Designing a minibinder against a bacterial cytotoxic translational repressor

The target is the cytotoxic translational repressor of a bacterial toxin-antitoxin stability system.

Target sequence: MKVQTTGPFDKDYQSLPETVQAQAEKQLTTLLENPHHPSLRIKKIKGHPYVWEGRITKSYRFTFQIVGEVYLLRRIGTHDILKTP

Starting binder sequence: DEEREELRRTVEEILRLSRAVRRYGRRRPAKEKDPELKELYKSFNAFLMRMYAAKLREGVKRGDIRALRRLRNSFRRRLEELKRAVQ

This is the structural model for those sequences.
């Protein structure tokens, strides 16, 4: 598996508070090494087939697709990103 | 003046750390025998370096010494993680 990001994800990430960026770095590393880790709270997003949600912090989430052997990171931010995952 | 000099010193340290992180970031996947894990480390390090580079450009553009100090600390933390991972 490897990671790729989208333009929206990169823009979202750069807008995050720095403490959230540090936690995102940790959680994204966890996703790549152990995708079943319970802290990730991975689940599907209703109404958006092939898009998954994962947890950064209590208030921050990220979204991704699995395309072949690639995690395609789509959005990262507060729960509002789930309106446009 | 003192603020300009501190900005310059902070940017210089960030550039030194950036070179070290790139060097150690290449060593981790080079030592890894598992091809899947090797690609994982390479792609993730590339993403982080893109994000750090964007932060550096913006911090320098704005003269934001607080943002640059935080970026320096992020590089220091990353470097220590990489050093531990290859030792």
């Amino acid at each position: 598996m490897k990671v790729q990001t989208t333009g929206p994800f990169d823009k979202d990430y750069q807008s995050l508070p720095e403490t959230v960026q540090a936690q995102a770095e940790k959680q994204l590393t966890t996703l790549l090494e152990n995708p079943h880790h319970p802290s990730l709270r991975i689940k599907k997003i209703k109404g958006h087939p092939y898009v998954w949600e994962g947890r950064i912090t209590k208030s921050y989430r990220f979204t991704f697709q699995i395309v072949g052997e690639v995690y395609l990171l789509r959005r990262i931010g507060t729960h509002d990103i789930l309106k446009t995952p | 003046d003192e603020e300009r000099e501190e900005l310059r010193r902070t940017v210089e340290e960030i550039l030194r750390l950036s070179r070290a992180v790139r060097r150690y970031g290449r060593r981790r996947p080079a030592k890894e025998k598992d091809p899947e894990l090797k690609e994982l480390y390479k792609s993730f390090n590339a993403f982080l370096m893109r994000m750090y580079a964007a932060k550096l450009r913006e911090g320098v553009k704005r003269g934001d010494i607080r943002a640059l100090r935080r970026l320096r600390n992020s590089f220091r933390r990353r470097l220590e993680e990489l050093k531990r991972a290859v030792q």

All structures and outcomes here come from computational predictions assessed at the binding interface, and none has been measured.

What happens when M51F puts an aromatic ring in the binder's second helix? Predicted binding is weaker than for the starting design, which remains the running best. M51 lies against the target's D10 and Y13, whereas the variant cannot be placed on the target with confidence. A flexible methionine may fit this surface more easily than a rigid ring.

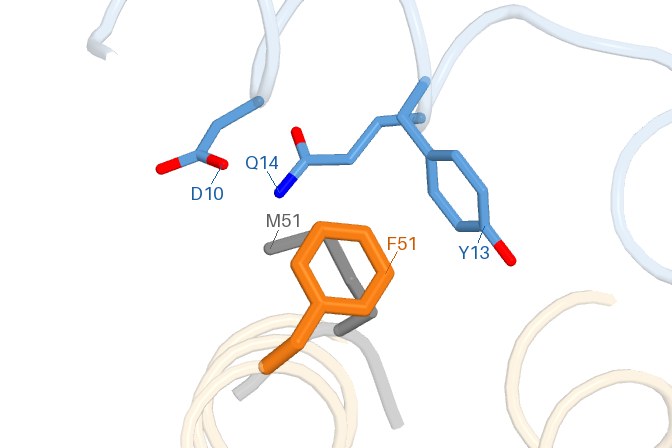
M51F beside target D10, Y13 and Q14, with the old side chain gray, the new one orange and target residues blue. Throughout, dashed lines are the polar contacts of just the one model drawn; the text goes by what most predictions agree on, which may be fewer bonds.

How does the binder respond to R78Q, which removes a positive charge from its third helix? It is predicted to bind more weakly, so R78 stays. The arginine has no consistent contact with the target, and the variant has no dependable binding position, so contacts do not explain the result.

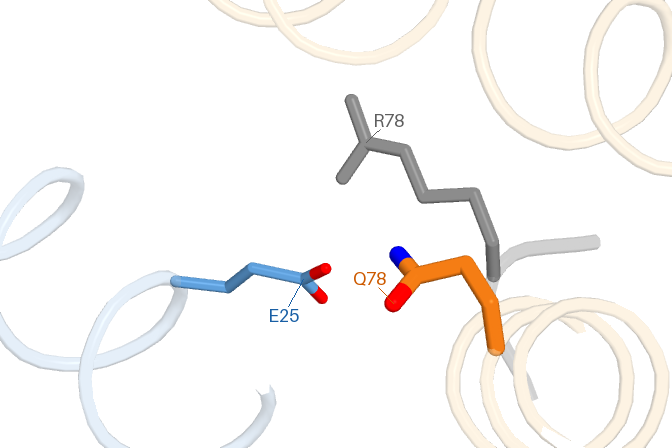
R78Q, shown with target E25.

What does R50H do in the second helix? It weakens predicted binding and is dropped. R50 forms a hydrogen bond with target T5 and a salt bridge with target D10. Histidine is shorter and mostly uncharged, so it may be unable to reproduce these links, although the variant's placement is too uncertain to tell.

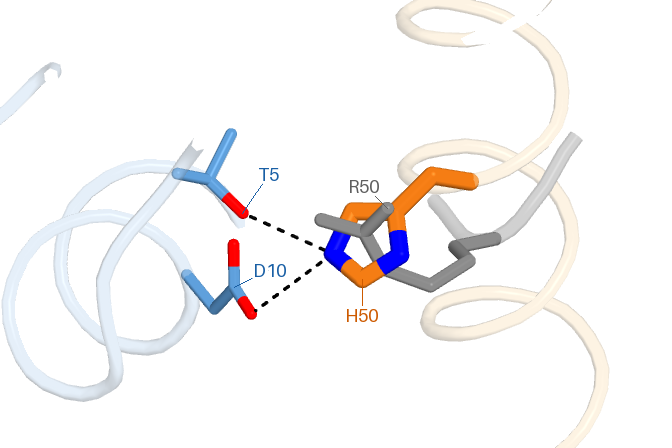
R50H with target T5 and D10.

What follows from M51R, which brings a positive charge to the second helix? Predicted binding is weaker, and the starting design stands. Arginine might seem a natural partner for target D10, but no reliable complex emerges. Together with M51F, this suggests that the patch at target D10 and Y13 prefers a side chain that is both flexible and nonpolar.

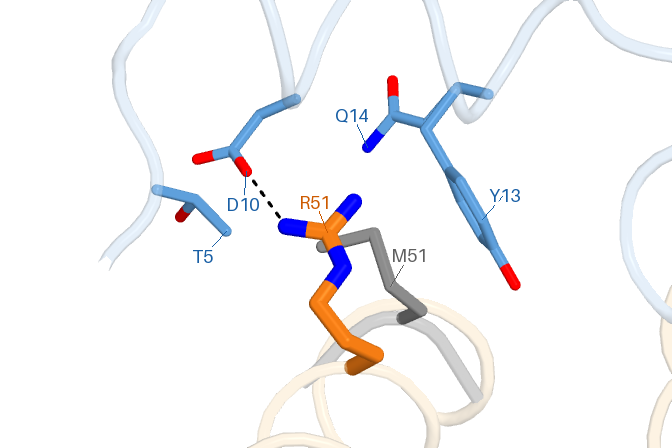
M51R among target T5, D10, Y13 and Q14.

How does a variant fare with D1M and A30R in the binder's loops, plus E39G and N45V in its second helix? Its predicted binding is weaker, and all four are discarded. Of the original residues, E39 grazes target M1 and K2, and the others make no lasting contact. Glycine can destabilize a helix, but with simultaneous replacements and an uncertain complex, the cause remains open.

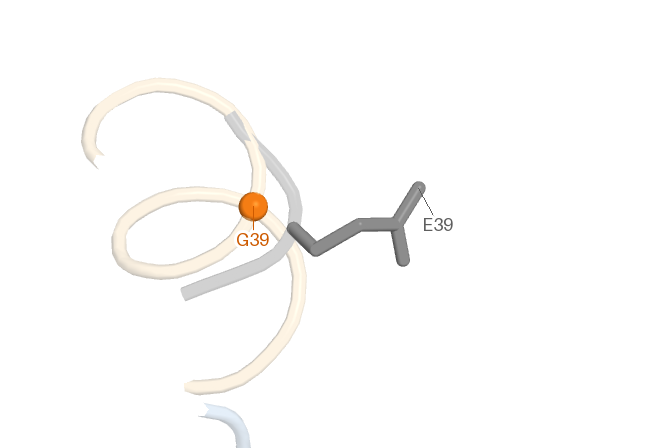
E39G, with no target residue near enough to be drawn.

What is the effect of F47W, which enlarges an aromatic side chain in the second helix? Predicted binding is much stronger, and this variant becomes the running best. Tryptophan keeps the phenylalanine's packing against target T5, F9 and Y13 and adds a hydrogen bond to target D10. Its broad ring and NH donor seem well suited to an aromatic patch with an acidic edge.

Other contacts shift too. Binder L37 now meets target L32, binder Y41 hydrogen-bonds to target E33, and binder M51 gains a backbone hydrogen bond with target Q14. Binder F44 leaves target T29, and binder R50 loses its links to target T5 and D10, which appear dispensable once W47 is present.

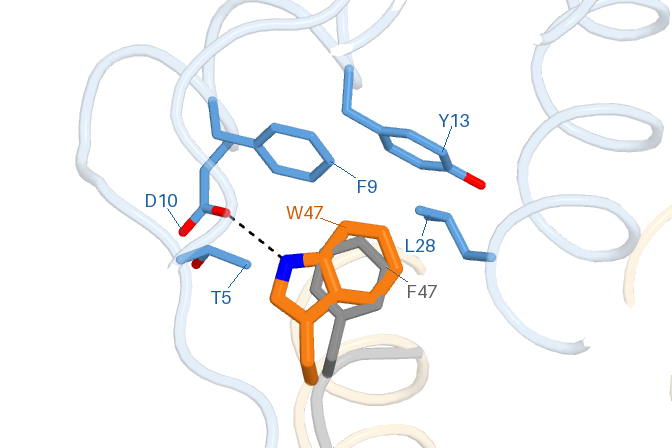
F47W with target T5, F9, D10, Y13 and L28.

What happens when L37N places a polar side chain early in the second helix? Predicted binding is stronger, so N37 joins W47 in the running best. The leucine rests on target L32, while the asparagine only brushes target M1. Elsewhere, binder L40 gains a backbone-to-backbone hydrogen bond with target M1, and binder Y41 and Y52 settle against target L32 and E25, respectively. Binder R28 and Y41 lose their polar links to target E33, and binder S43 stops packing against target K2. The benefit may come from this rearrangement more than from the asparagine's own contact.

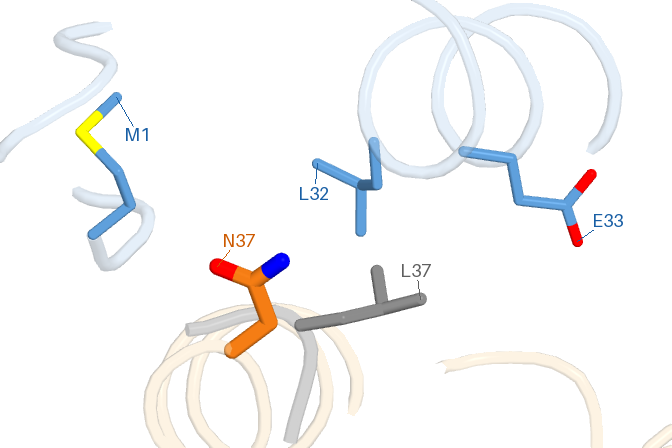
L37N with target M1, L32 and E33.

What comes of combining Y41W, R50V, M51Y and K55A along the second helix? Predicted binding is much weaker, and the set is rejected. In the running best, Y41 covers target L32, R50 skims target T5 and D10, M51 lies against target D10, Y13 and Q14, and K55 hydrogen-bonds to target Q21. The variant yields no trustworthy arrangement. Its ring at position 51 recalls M51F, but any of the four could contribute.

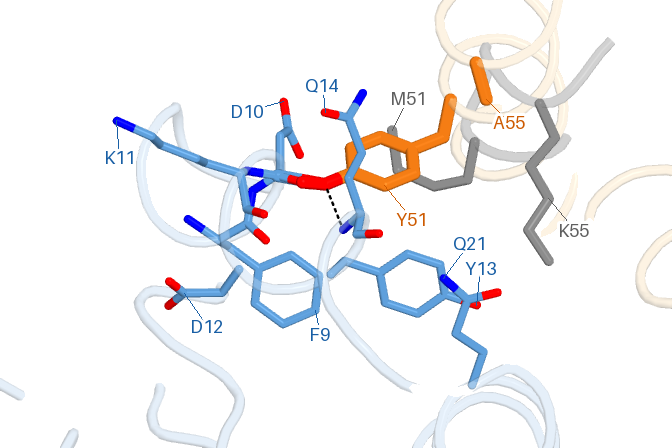
M51Y and K55A with target F9 through Q14 and Q21.

How does L40W, a bulkier residue in the second helix, affect the design? The variant is predicted to bind more weakly, so L40 stays. Leucine nestles among target M1, K2, L32 and Y71. Tryptophan retains the backbone bond to M1 but packs against target L32 and E33, which suggests that it is too large for the leucine's niche.

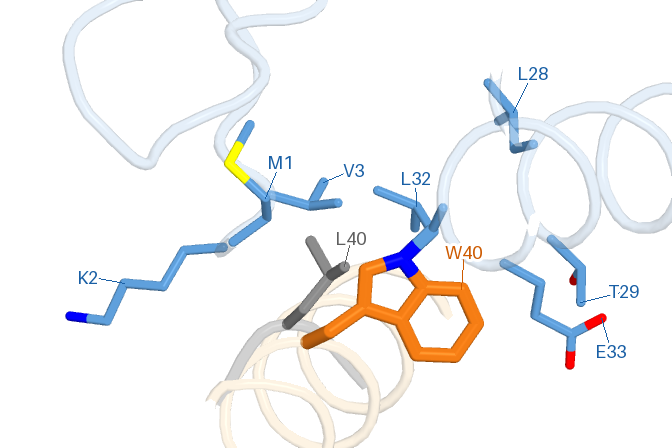
L40W with target M1, K2, V3, L28, T29, L32 and E33.

What results from L40W, F44W and L48Y in the second helix together with R70K in the third? Predicted binding is far weaker, and none is kept. Beforehand, L40 fills its niche, F44 contacts target L28 and L32, L48 touches target E25, and R70 packs and forms a salt bridge with target E18. Three enlarged side chains may crowd the interface, but the new complex is too doubtful to show this.

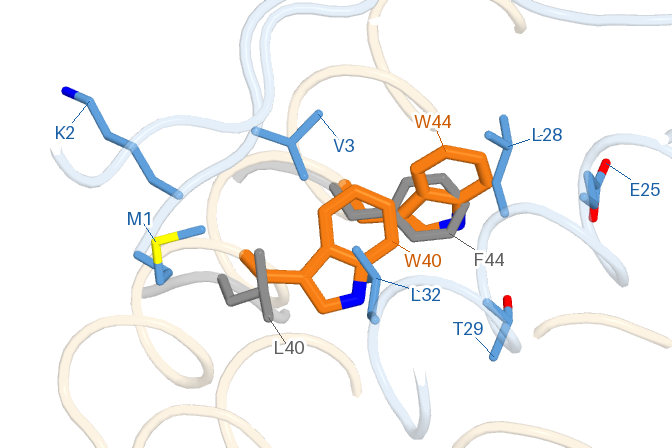
L40W and F44W laid onto the earlier design's pose, with target M1, K2, V3, E25, L28, T29 and L32.

What does L40I, an exchange of leucine for its isomer, do in the second helix? Predicted binding is about the same, and the running best retains L40. Isoleucine preserves the backbone bond to target M1 and the packing against target M1, K2, L32 and Y71, while also reaching target V3. This niche apparently accepts either medium-sized aliphatic shape.

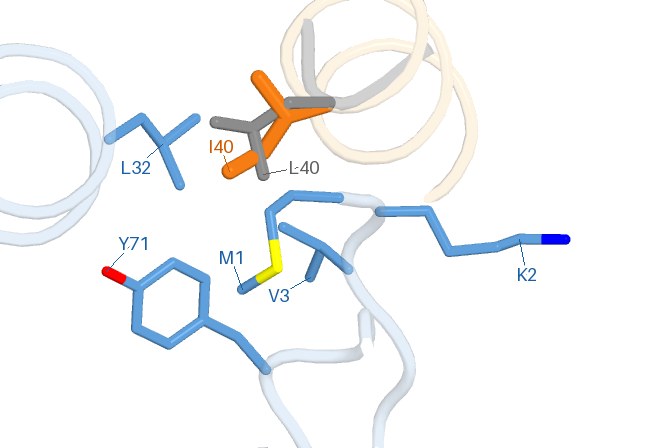
L40I among target M1, K2, V3, L32 and Y71.

How does the design respond when E39D shortens an acidic side chain in the second helix? Predicted binding is essentially unchanged, so E39 stays. Both residues make only glancing contact with target M1 and K2, as fits a peripheral position. Binder Y52 stops packing against target E25 without evident cost.

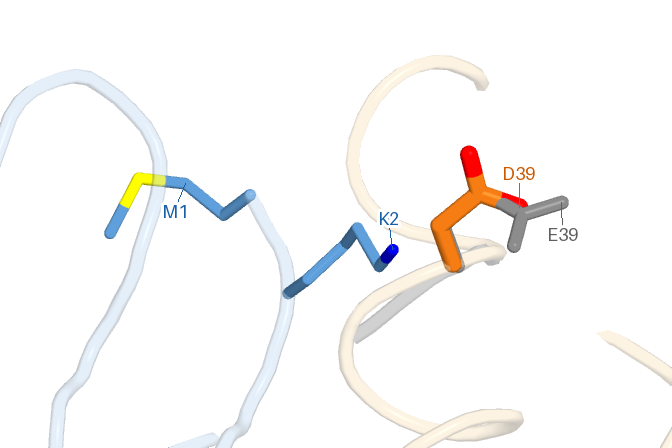
E39D near target M1 and K2.

What is the effect of S43V in the second helix? Predicted binding becomes much weaker, and the replacement is dropped. S43 sits against target V3 and hydrogen-bonds to its backbone. Valine has no hydroxyl to make that bond, a plausible cause of the loss, though the variant's own contacts cannot be established.

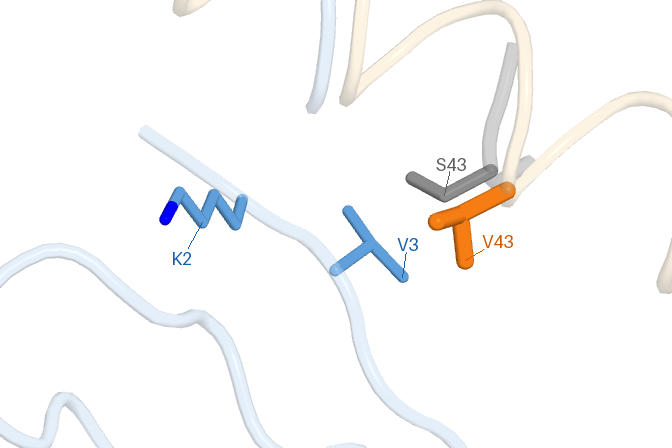
S43V beside target K2 and V3.

How does a variant fare with E39L, F44Y and K55R in the second helix and R70I in the third? Its predicted binding is much weaker, leaving the running best unchanged. L39 packs against target K2, which E39 only grazes. Y44 keeps the contacts with target L28 and L32, adds packing and a hydrogen bond with target T29, and bonds to the backbone of target E25. R55 keeps the bond to target Q21 and adds one to target Y13.

I70 still touches target E18 but cannot form the salt bridge. Binder A67 also reaches E18, and binder R77 pairs with target E25. The lost salt bridge or the cost of burying a hydroxyl at position 44 might outweigh these additions, but neither is isolated. Extra contacts do not guarantee stronger predicted binding.

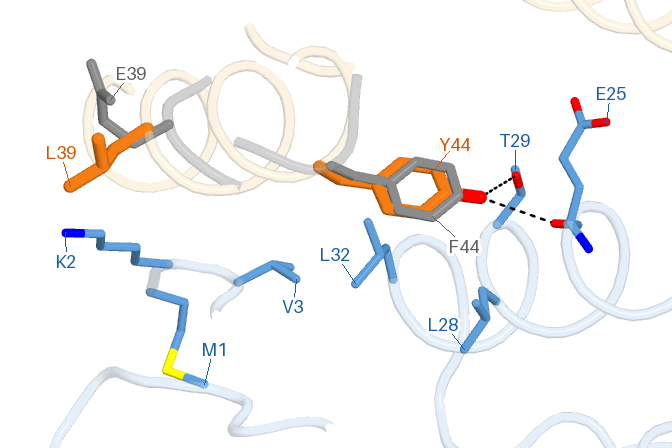
F44Y and E39L with target M1, K2, V3, E25, L28, T29 and L32.

What happens when S43H introduces a polar ring into the second helix? Predicted binding is far weaker, so S43 remains, and the variant finds no convincing position on the target. Histidine can form hydrogen bonds, but it probably cannot match the way serine's small hydroxyl approaches the backbone of target V3.

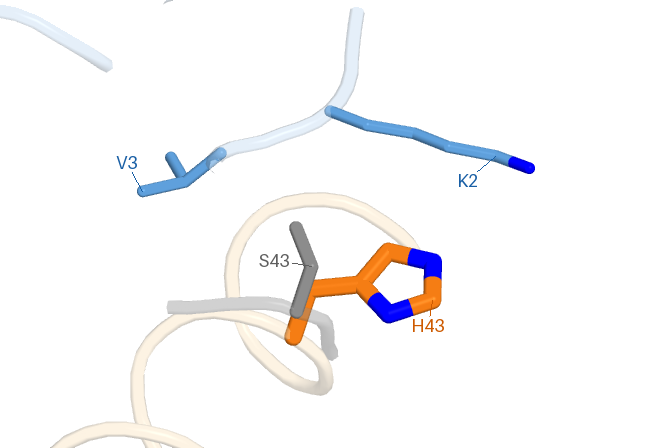
S43H beside target K2 and V3.

What follows from E36R, S43T, A46E and K55R, all in the second helix? Predicted binding is stronger, and all four enter the running best. Where E36 only brushes target M1, R36 makes a backbone-to-backbone hydrogen bond with it. T43 keeps the serine's packing and hydrogen bond with target V3 and also contacts target K2. Neither A46 nor E46 has a steady partner. R55 trades the lysine's bond to target Q21 for a salt bridge with target E18. Binder F44 gains contact with target V3, while binder Y52 loses its packing against target E25.

No single replacement can take the credit. Still, threonine resembles valine in shape while retaining a hydroxyl, which supports the idea that this group matters at position 43.

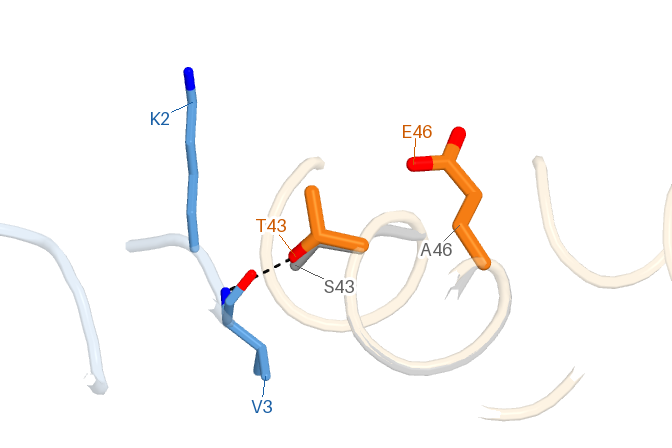
S43T and A46E with target K2 and V3.

What does Y52F, the removal of a hydroxyl, do in the second helix? It makes predicted binding much weaker, and Y52 is retained. Tyrosine hydrogen-bonds to target E25, whereas phenylalanine merely skims target Y13. Binder F44 also loses target V3, and binder Y41 gains contact with target E33. The hydroxyl's bond to the acidic side chain therefore looks like an important anchor.

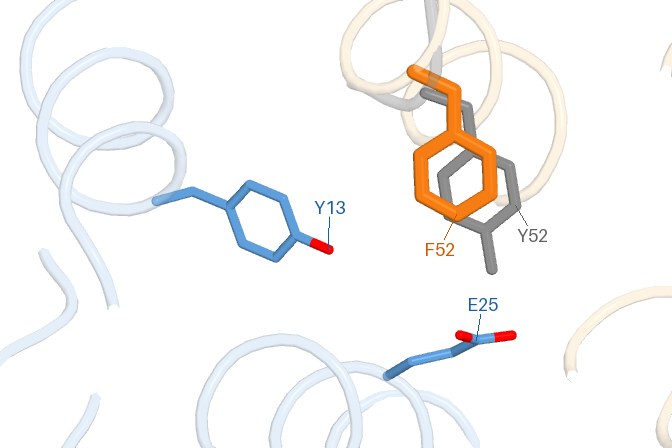
Y52F with target Y13 and E25.

How does E81N, which removes a negative charge from the third helix, affect the design? Predicted binding stays about level, so E81 is kept. The glutamate lies near the similarly charged target E25, while asparagine makes no persistent contact. Any repulsion relieved seems too small to matter.

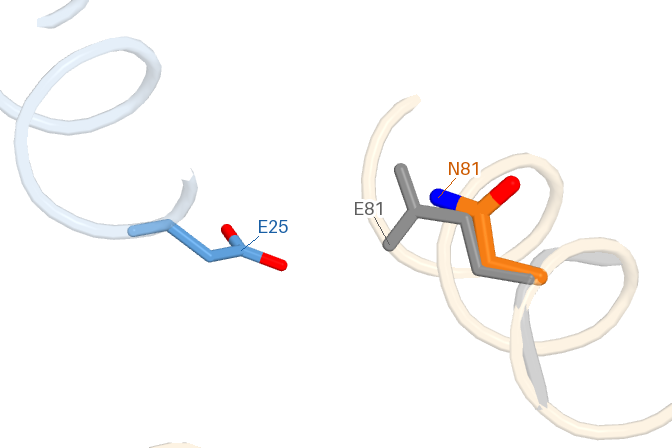
E81N, shown with target E25.

The best design overall carries E36R, L37N, S43T, A46E, F47W and K55R. Its predicted binding is much stronger than that of the starting design, and its interface is modelled with confidence.

Final binder sequence: DEEREELRRTVEEILRLSRAVRRYGRRRPAKEKDPRNKELYKTFNEWLMRMYAARLREGVKRGDIRALRRLRNSFRRRLEELKRAVQ

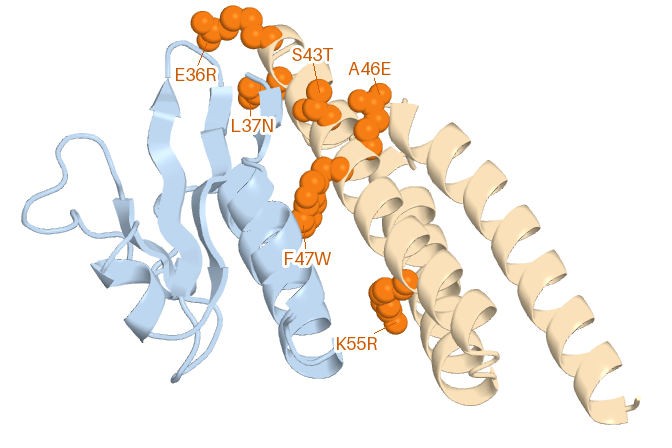
The whole final complex, with the target pale blue, the binder pale orange and side chains that differ from the start as orange spheres.

The predictions favor a binder whose second helix presents a closely fitted nonpolar face. Position 47 is best served by tryptophan, which covers target T5, F9, Y13 and L28 and hydrogen-bonds to target D10. Leucine or isoleucine suits position 40, among target M1, K2, L32 and Y71, and flexible methionine suits position 51, against target D10, Y13 and Q14. Binder Y41, F44 and L48 complete the face, though none is tested alone.

They also favor well-placed polar groups: a small hydroxyl-bearing residue at 43 for the backbone of target V3, and tyrosine at 52 for target E25. The best design has asparagine at 37, backbone bonds from positions 36 and 40 to target M1, and arginines at 55 and 70 paired with target E18, although the separate worth of those salt bridges is unknown.

The predictions argue against tryptophan at 40, valine or histidine at 43, phenylalanine or arginine at 51, loss of the hydroxyl at 52, and enlarging several interface side chains at once.